Substitutions in a nanobody against an EthD domain-containing protein

The starting design is a nanobody modelled against an EthD domain-containing protein from Actinomycetota. All structures and binding outcomes here come from computation, not measurement.

Target: MFKAVVLWERAPDADWYARHTELCKQVPGVTFRAGRILGSPAGKPDREQYAEFEFADRESFDRGMSSMEMGAAVEDGQTQGIPFHVYFVEVA

Starting design: EVQLVESGGGLVQAGGSLRLSCAASGRTSSIYTMGWFRQAPGKERTFVARIYWISGSTYYADSVKGRFTISRDNAKNTVYLQMNSLKPEDTAIYYCAALVFEEDNSPVNYWGQGTQVTVSS

The predicted pose of the binder on its target:
Amino acid sequence: MFKAVVLWERAPDADWYARHTELCKQVPGVTFRAGRILGSPAGKPDREQYAEFEFADRESFDRGMSSMEMGAAVEDGQTQGIPFHVYFVEVA
Amino acid sequence: EVQLVESGGGLVQAGGSLRLSCAASGRTSSIYTMGWFRQAPGKERTFVARIYWISGSTYYADSVKGRFTISRDNAKNTVYLQMNSLKPEDTAIYYCAALVFEEDNSPVNYWGQGTQVTVSS
Repeated sequence: MFKAVVLWERAPDADWYARHTELCKQVPGVTFRAGRILGSPAGKPDREQYAEFEFADRESFDRGMSSMEMGAAVEDGQTQGIPFHVYFVEVA
Repeated sequence: EVQLVESGGGLVQAGGSLRLSCAASGRTSSIYTMGWFRQAPGKERTFVARIYWISGSTYYADSVKGRFTISRDNAKNTVYLQMNSLKPEDTAIYYCAALVFEEDNSPVNYWGQGTQVTVSS
């Protein structure tokens, strides 16, 4: 199982993020999940919004991450002026 | 920081061909995609073609499919746009673009200055 994990420095506007999520769900082969980061054991978290793009195998991950829908989702995310950070993960 | 330099624009008759080049320099190690956008007079900039750097997967706007081919030379950090069967409606300023993940894994877009393509009927 492979994922692209997204961590936003601040939580985007909730209404905007709901619409953004609809673009993310259009990525071929994806199971998309998102949630607010509730906190950290150290207190204030340095990331406030979590998202993941999950794919069943390496082939579907490569296809999804190279799709026009994924490109559109990244571009849409960039419109809000909130930095977000992307990590590729192989889940053991 | 990444710099993008386009070349290869010019004047060509309808039905003709042109090849655009875009060379990337600077901190190029984390390029995610490169591609081409175009802006016709009085219009907004629109997507033409994109190549994903690692996989080599390519995508095209419907208006150019079958006529345009994007390709890359990883050793030169250069992307090409081969434009065949050109039409007057392809007349535009063509901009090279790169999406780069910076050291903090955030996406940043870089743009070239553009190169003019004019297709005469």

Numbering runs sequentially along each chain, without an antibody scheme. The binder's CDR1 and CDR2 loops meet the target's largely helical stretch from M65 to E75, and framework residue F47 rests on target M68. CDR3 follows the target strand from F84 to V86 and reaches V74 and Q78 on a helix. Each trial alters the reference, meaning the best design so far, initially the starting design.

1. Problem: Is predicted binding stronger or weaker with Y52P? Solution: Weaker. In CDR2, Y52 lies against target S66 and hydrogen-bonds to the backbone of S67. The proline variant cannot be placed reliably on the target, perhaps because it loses the aromatic ring and constrains the loop. Y52 stays.

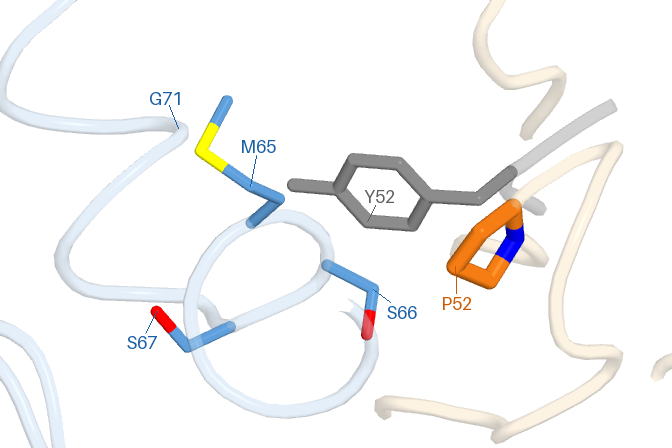
Y52P beside target M65, S66, S67 and G71, with the old side chain gray, the new orange and target residues blue. The close-ups each come from a single predicted structure, whose polar contacts are dashed; the text follows the consensus of the predictions, so the two can differ.

2. Problem: After S55G, S57N, D104F and V108E, is the nanobody expected to bind more or less avidly? Solution: Less avidly, it seems. Binder S55 hydrogen-bonds to target S66 and binder D104 holds target H85, while S57 and V108 only graze the surface. No dependable complex emerges, blame cannot be assigned, and all are dropped.

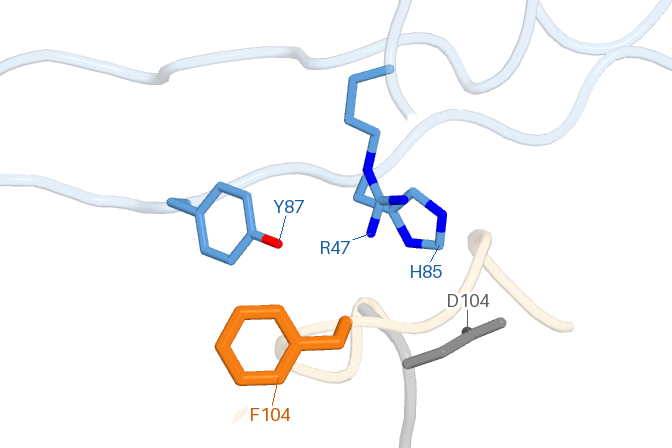
D104F near target R47, H85 and Y87.

3. Problem: Does Y32R enhance modelled binding? Solution: No, it reduces it, so the reference stands. In CDR1, Y32 hydrogen-bonds to the backbone of target M65. The variant's placement is uncertain, but a flexible, charged arginine may suit this methionine's surroundings poorly.

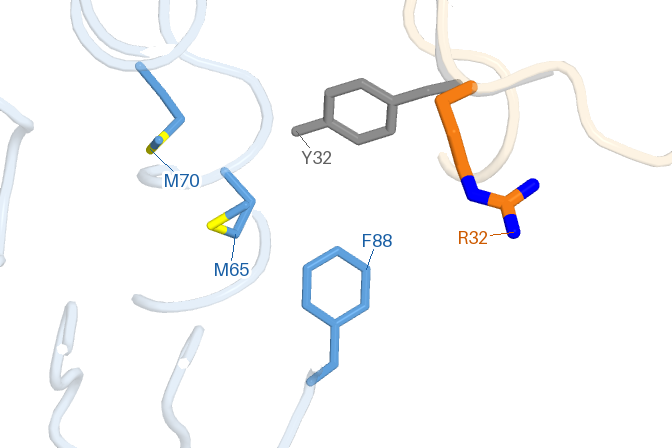
Y32R overlaid on the reference pose, with target M65, M70 and F88.

4. Problem: Does Y59M make the nanobody bind better? Solution: No, it is predicted to bind worse. Y59 in CDR2 covers target S66, S67 and M68 and hydrogen-bonds to the S66 backbone. Methionine has neither ring nor hydroxyl, which may be why no clear pose appears. Y59 is retained.

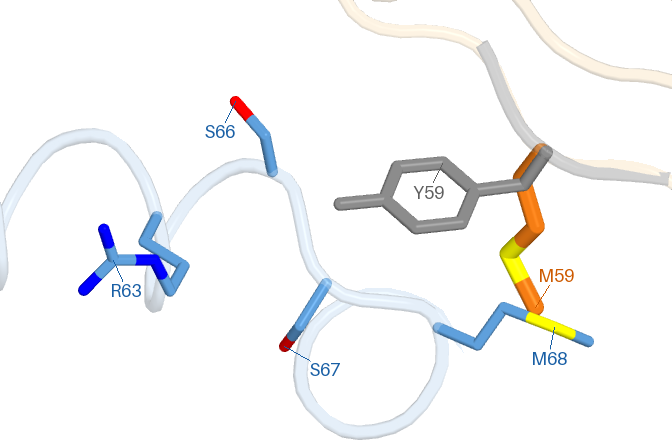
Y59M overlaid on the reference pose, with target R63, S66, S67 and M68.

5. Problem: Does the Y32M variant lose or gain affinity against the reference? Solution: It loses predicted affinity, docks unconvincingly and is discarded. Methionine cannot donate a side-chain hydrogen bond to the backbone of target M65. Together with the arginine result, this suggests that tyrosine's shape and hydroxyl suit the site.

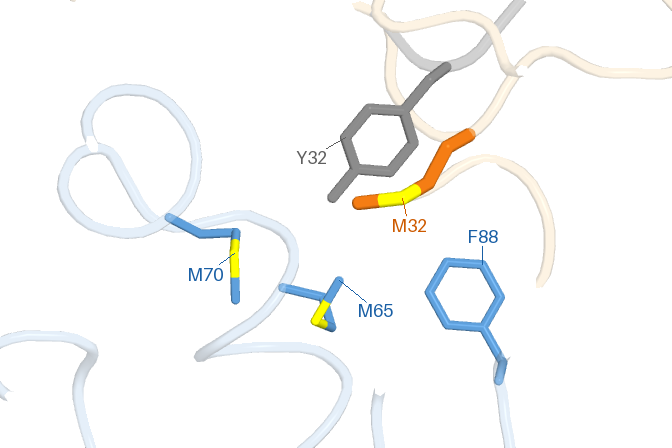
Y32M near target M65, M70 and F88.

6. Problem: Is computed binding worse or better with D104L? Solution: Worse, so D104 remains. This CDR3 residue leans on target H85 and hydrogen-bonds to it through its own backbone. Leucine keeps those backbone atoms yet yields no trustworthy pose, suggesting that the acidic side chain matters too.

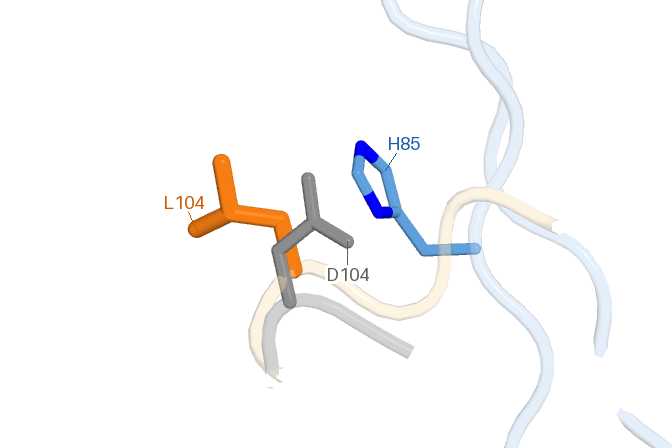
D104L overlaid on the reference pose, with target H85.

7. Problem: Which word fits the P107A variant's predicted binding, stronger or weaker? Solution: Weaker. P107 in CDR3 nestles among target V74, Q78 and F84, its backbone hydrogen-bonded to Q78. Alanine probably fills less of this space and loosens the loop, though its placement is unresolved. Proline stays.

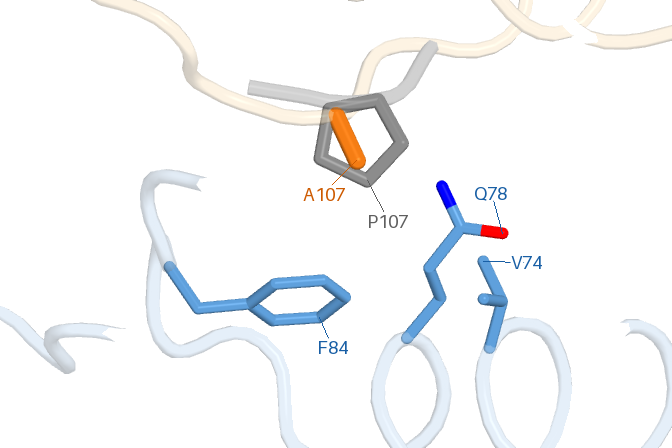
P107A among target V74, Q78 and F84.

8. Problem: After D104S, does the modelled nanobody bind more or less avidly? Solution: Less avidly, it seems, and the reference holds. Serine is polar, but shorter than the aspartate lying against target H85, and uncharged. No reliable pose results, so polarity alone appears insufficient.

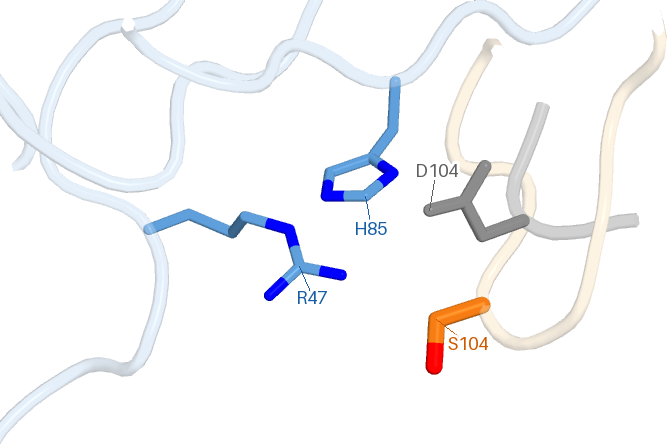
D104S near target R47 and H85.

9. Problem: Does N105P enhance binding? Solution: No, it reduces predicted binding and is rejected. N105 in CDR3 pairs with target V86 through a backbone-to-backbone hydrogen bond. The variant has no settled placement; proline, with its restricted backbone and missing amide hydrogen, plausibly disrupts this pairing.

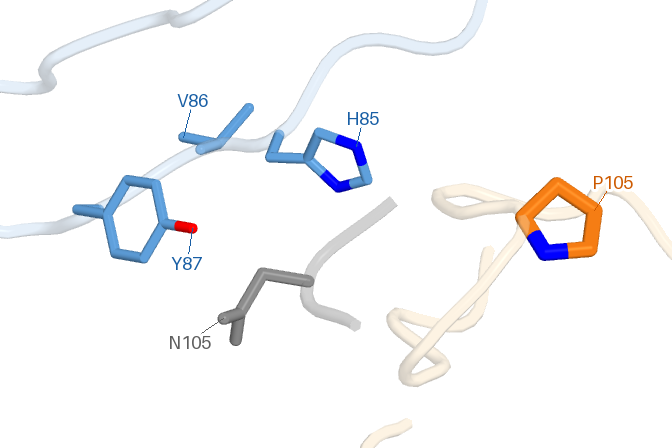
N105P overlaid on the reference pose, with target H85, V86 and Y87.

10. Problem: Do Y52K, S57G, F101Y and N109I make the nanobody bind better? Solution: No, predicted binding stays about the same, in a different pose. Binder position 52 trades target S66 and S67 for a salt bridge with E75, and position 57 loses its light touch on S66. Binder position 101 leaves target V86 to hydrogen-bond with D76. Binder position 109 exchanges a hydrogen bond to target Q78 for packing against L23, M68, E69 and A72. Gains apparently offset losses, and the reference is kept.

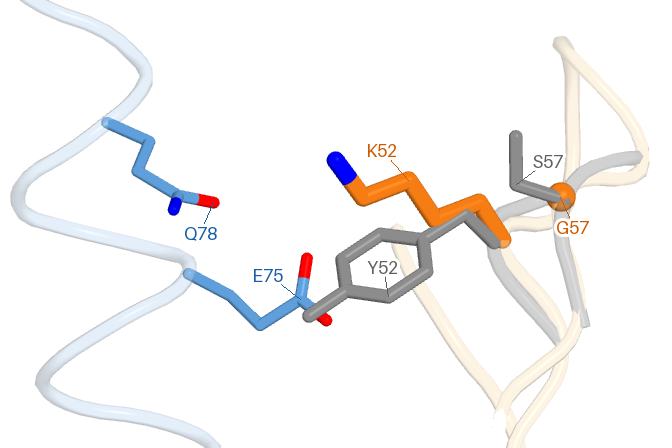
Y52K and S57G with target E75 and Q78, the old binder overlaid on the new pose.

11. Problem: Does Y52R lose or gain computed affinity? Solution: It loses affinity in the model, so Y52 stays. Arginine finds no convincing pose and may be a poor replacement for a ring lying on target S66. The lysine's salt bridge in trial 10 comes with other substitutions and another pose, so it need not transfer.

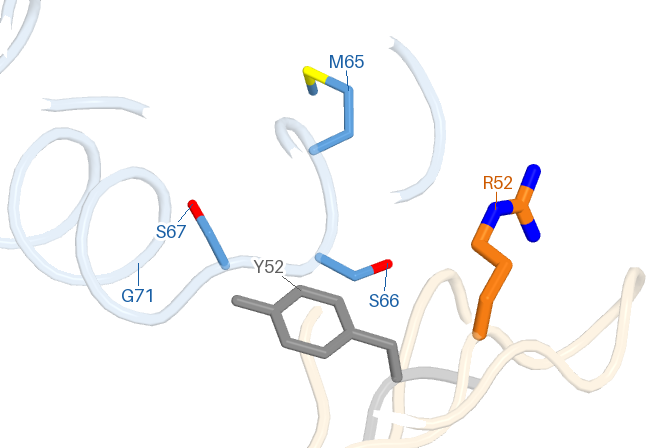
Y52R near target M65, S66, S67 and G71.

12. Problem: Is predicted binding worse or better with S55A? Solution: Better, and this becomes the reference. The CDR2 serine's hydrogen bond to target S66 gives way to one from the alanine backbone, and alanine touches target D62. Binder Y32 gains packing against target M65, and binder I54 against D62. Removing the hydroxyl may let the loops settle closer.

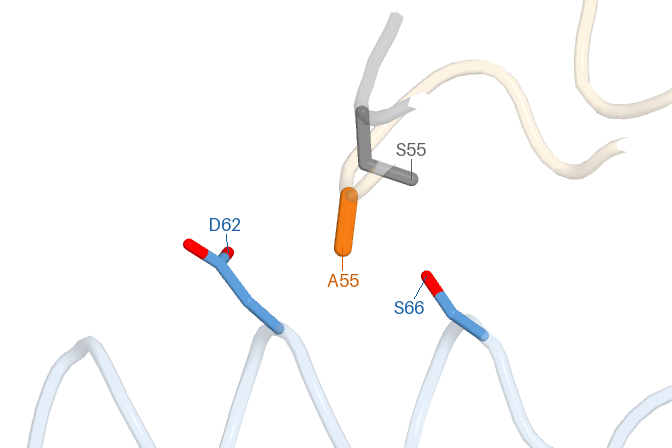
S55A near target D62 and S66.

13. Problem: With Y52M, A55Q, S57A and S106L, is expected binding stronger or weaker? Solution: Far weaker, and none is kept. Binder Y52 and A55 both engage target S66, whereas S57 and S106 merely brush the target. Losing the ring or crowding position 55 could explain the lack of a credible pose, but neither is tested alone here.

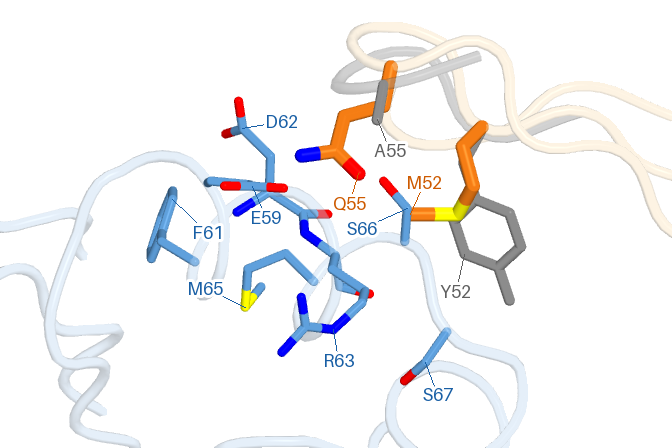
Y52M and A55Q overlaid on the reference pose, with target residues including D62, M65, S66 and S67.

14. Problem: After S29F, R50K, Y52F and N105G, does the nanobody bind more or less avidly? Solution: Far more avidly, by prediction, and all four enter the reference. Position 29 in CDR1 has no lasting contact before or after, and K50 in CDR2 preserves the salt bridge to target E75. F52 gives up tyrosine's hydrogen bond but spreads across target S66, S67, M68 and G71. G105 sheds asparagine's packing against target H85 and Y87 while keeping the backbone bond to V86. Elsewhere, binder I54 meets target M65, binder L99 meets target V74, and the binder's D104 backbone bonds to target Y87, although binder Y59 leaves target S67. This trial alone cannot apportion the credit.

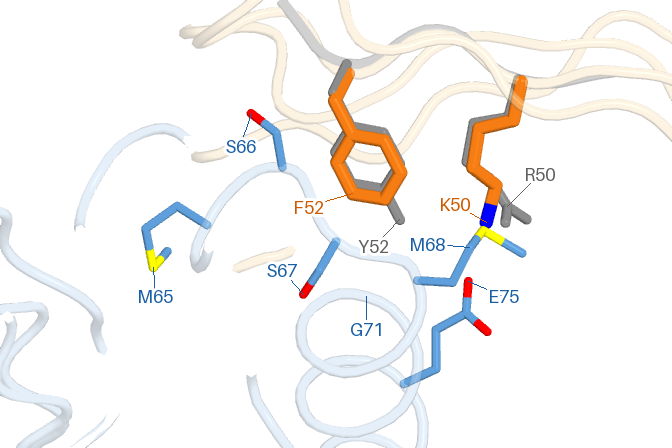
Y52F and R50K with target M65, S66, S67, M68, G71 and E75.

15. Problem: Does I54R enhance binding? Solution: No, it reduces computed binding. I54 in CDR2 sits against target D62, M65 and F88, whereas arginine makes no stable contact, perhaps because its charge suits this partly hydrophobic patch poorly. Binder F52, A55 and L99 also lose contacts, which gains at binder S57 and F101 apparently fail to offset. I54 stays.

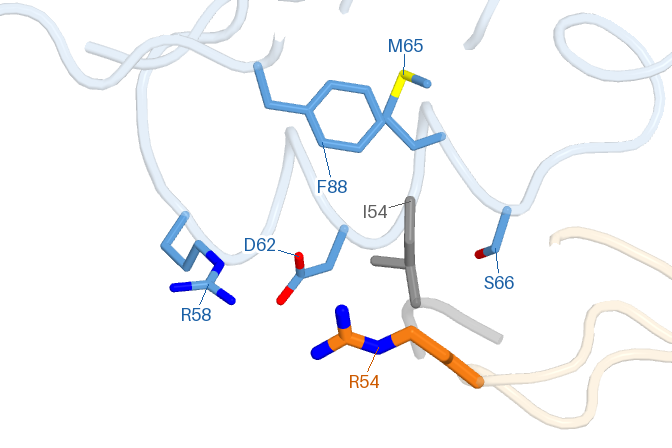
I54R near target R58, D62, M65, S66 and F88.

16. Problem: Do F52H, I54M, A55E and D104Q make the nanobody bind better? Solution: No, predicted binding is far worse, with no dependable pose, and all are discarded. They alter both the CDR2 surface facing target D62 to G71 and the CDR3 contact with target H85 and Y87. Glutamate near target D62 might be repelled, but the individual effects are unknown.

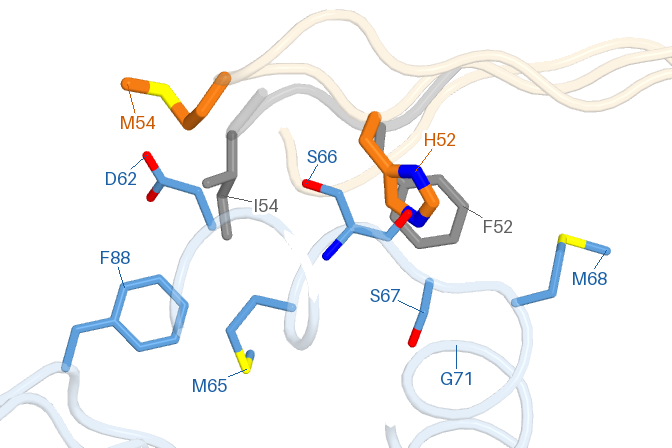
F52H and I54M overlaid on the reference pose, with target residues including D62, M65, M68 and F88.

17. Problem: Does S106V lose or gain affinity relative to the reference? Solution: It gains predicted affinity and is carried forward. In CDR3, valine replaces serine's hydrogen bond to target H85 with packing against it. Binder F101 now reaches target F88. Binder D104 gains a salt bridge with target R47 and a hydrogen bond to H85, while losing its backbone bond to Y87. The branched valine may steady an extended loop.

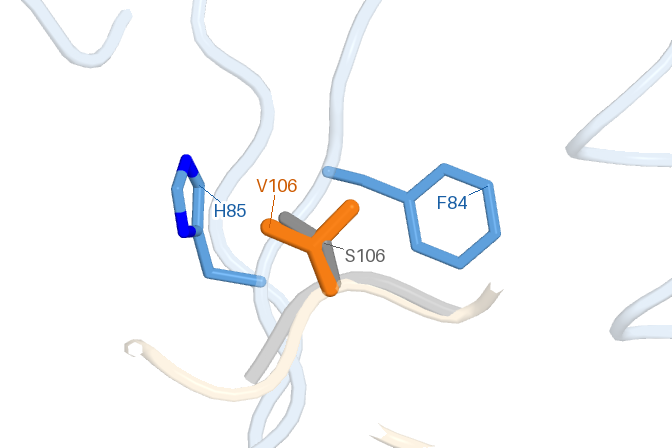
S106V near target F84 and H85.

18. Problem: Is modelled binding worse or better with G105N? Solution: Far worse, so glycine stays. Asparagine keeps the backbone bond to target V86 and even rests against it, but binder F52, L99 and F101 lose contact with target G71, V74 and F88, respectively. This reversal isolates one substitution from trial 14 and suggests that glycine's small size or flexibility helps the wider interface close.

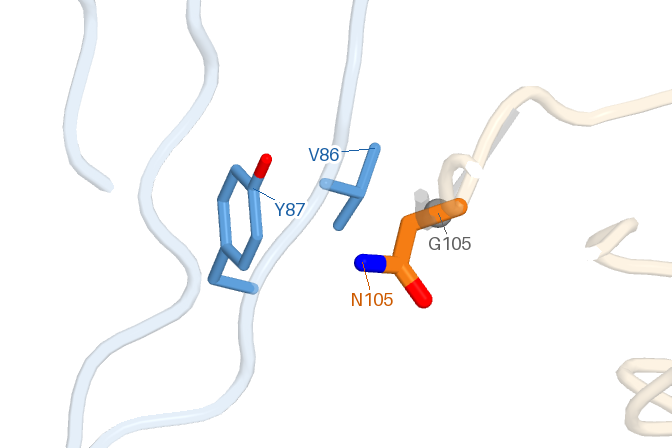
G105N near target V86 and Y87.

The best design is that of trial 17, carrying S29F, R50K, Y52F, S55A, N105G and S106V. Its interface is confidently modelled, and it is predicted to bind far better than the start.

Final design: EVQLVESGGGLVQAGGSLRLSCAASGRTFSIYTMGWFRQAPGKERTFVAKIFWIAGSTYYADSVKGRFTISRDNAKNTVYLQMNSLKPEDTAIYYCAALVFEEDGVPVNYWGQGTQVTVSS

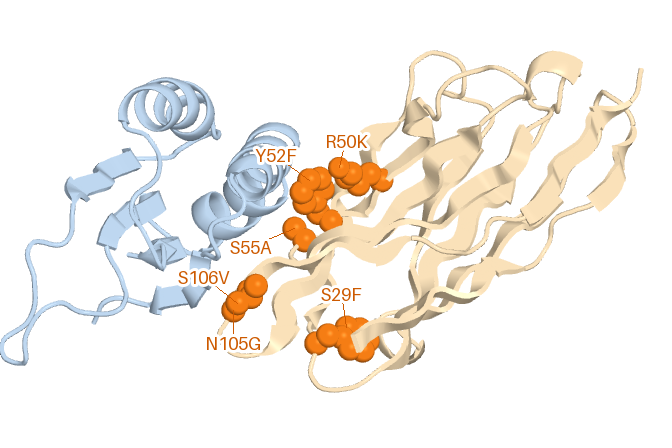
The final complex, with the target pale blue, the binder pale orange and side chains that differ from the start as orange spheres.

Along the target's helical stretch, the predictions favor binder tyrosines at 32 and 59, bonding to the target backbone, and an aromatic ring at 52, which needs no hydroxyl. They also favor hydrophobic I54 and small A55, with a positive charge retained at 50 opposite target E75.

Along the target strand, they favor aspartate at binder 104 facing target R47 and H85, glycine at 105 pairing with target V86, and valine at 106 against target H85. Binder L99, F101 and P107 supply nonpolar cover for target V74, F84, V86 and F88. The predictions argue against arginine at binder 32, 52 or 54, methionine at 32 or 59, proline at 52 or 105, and replacing D104, G105 or P107.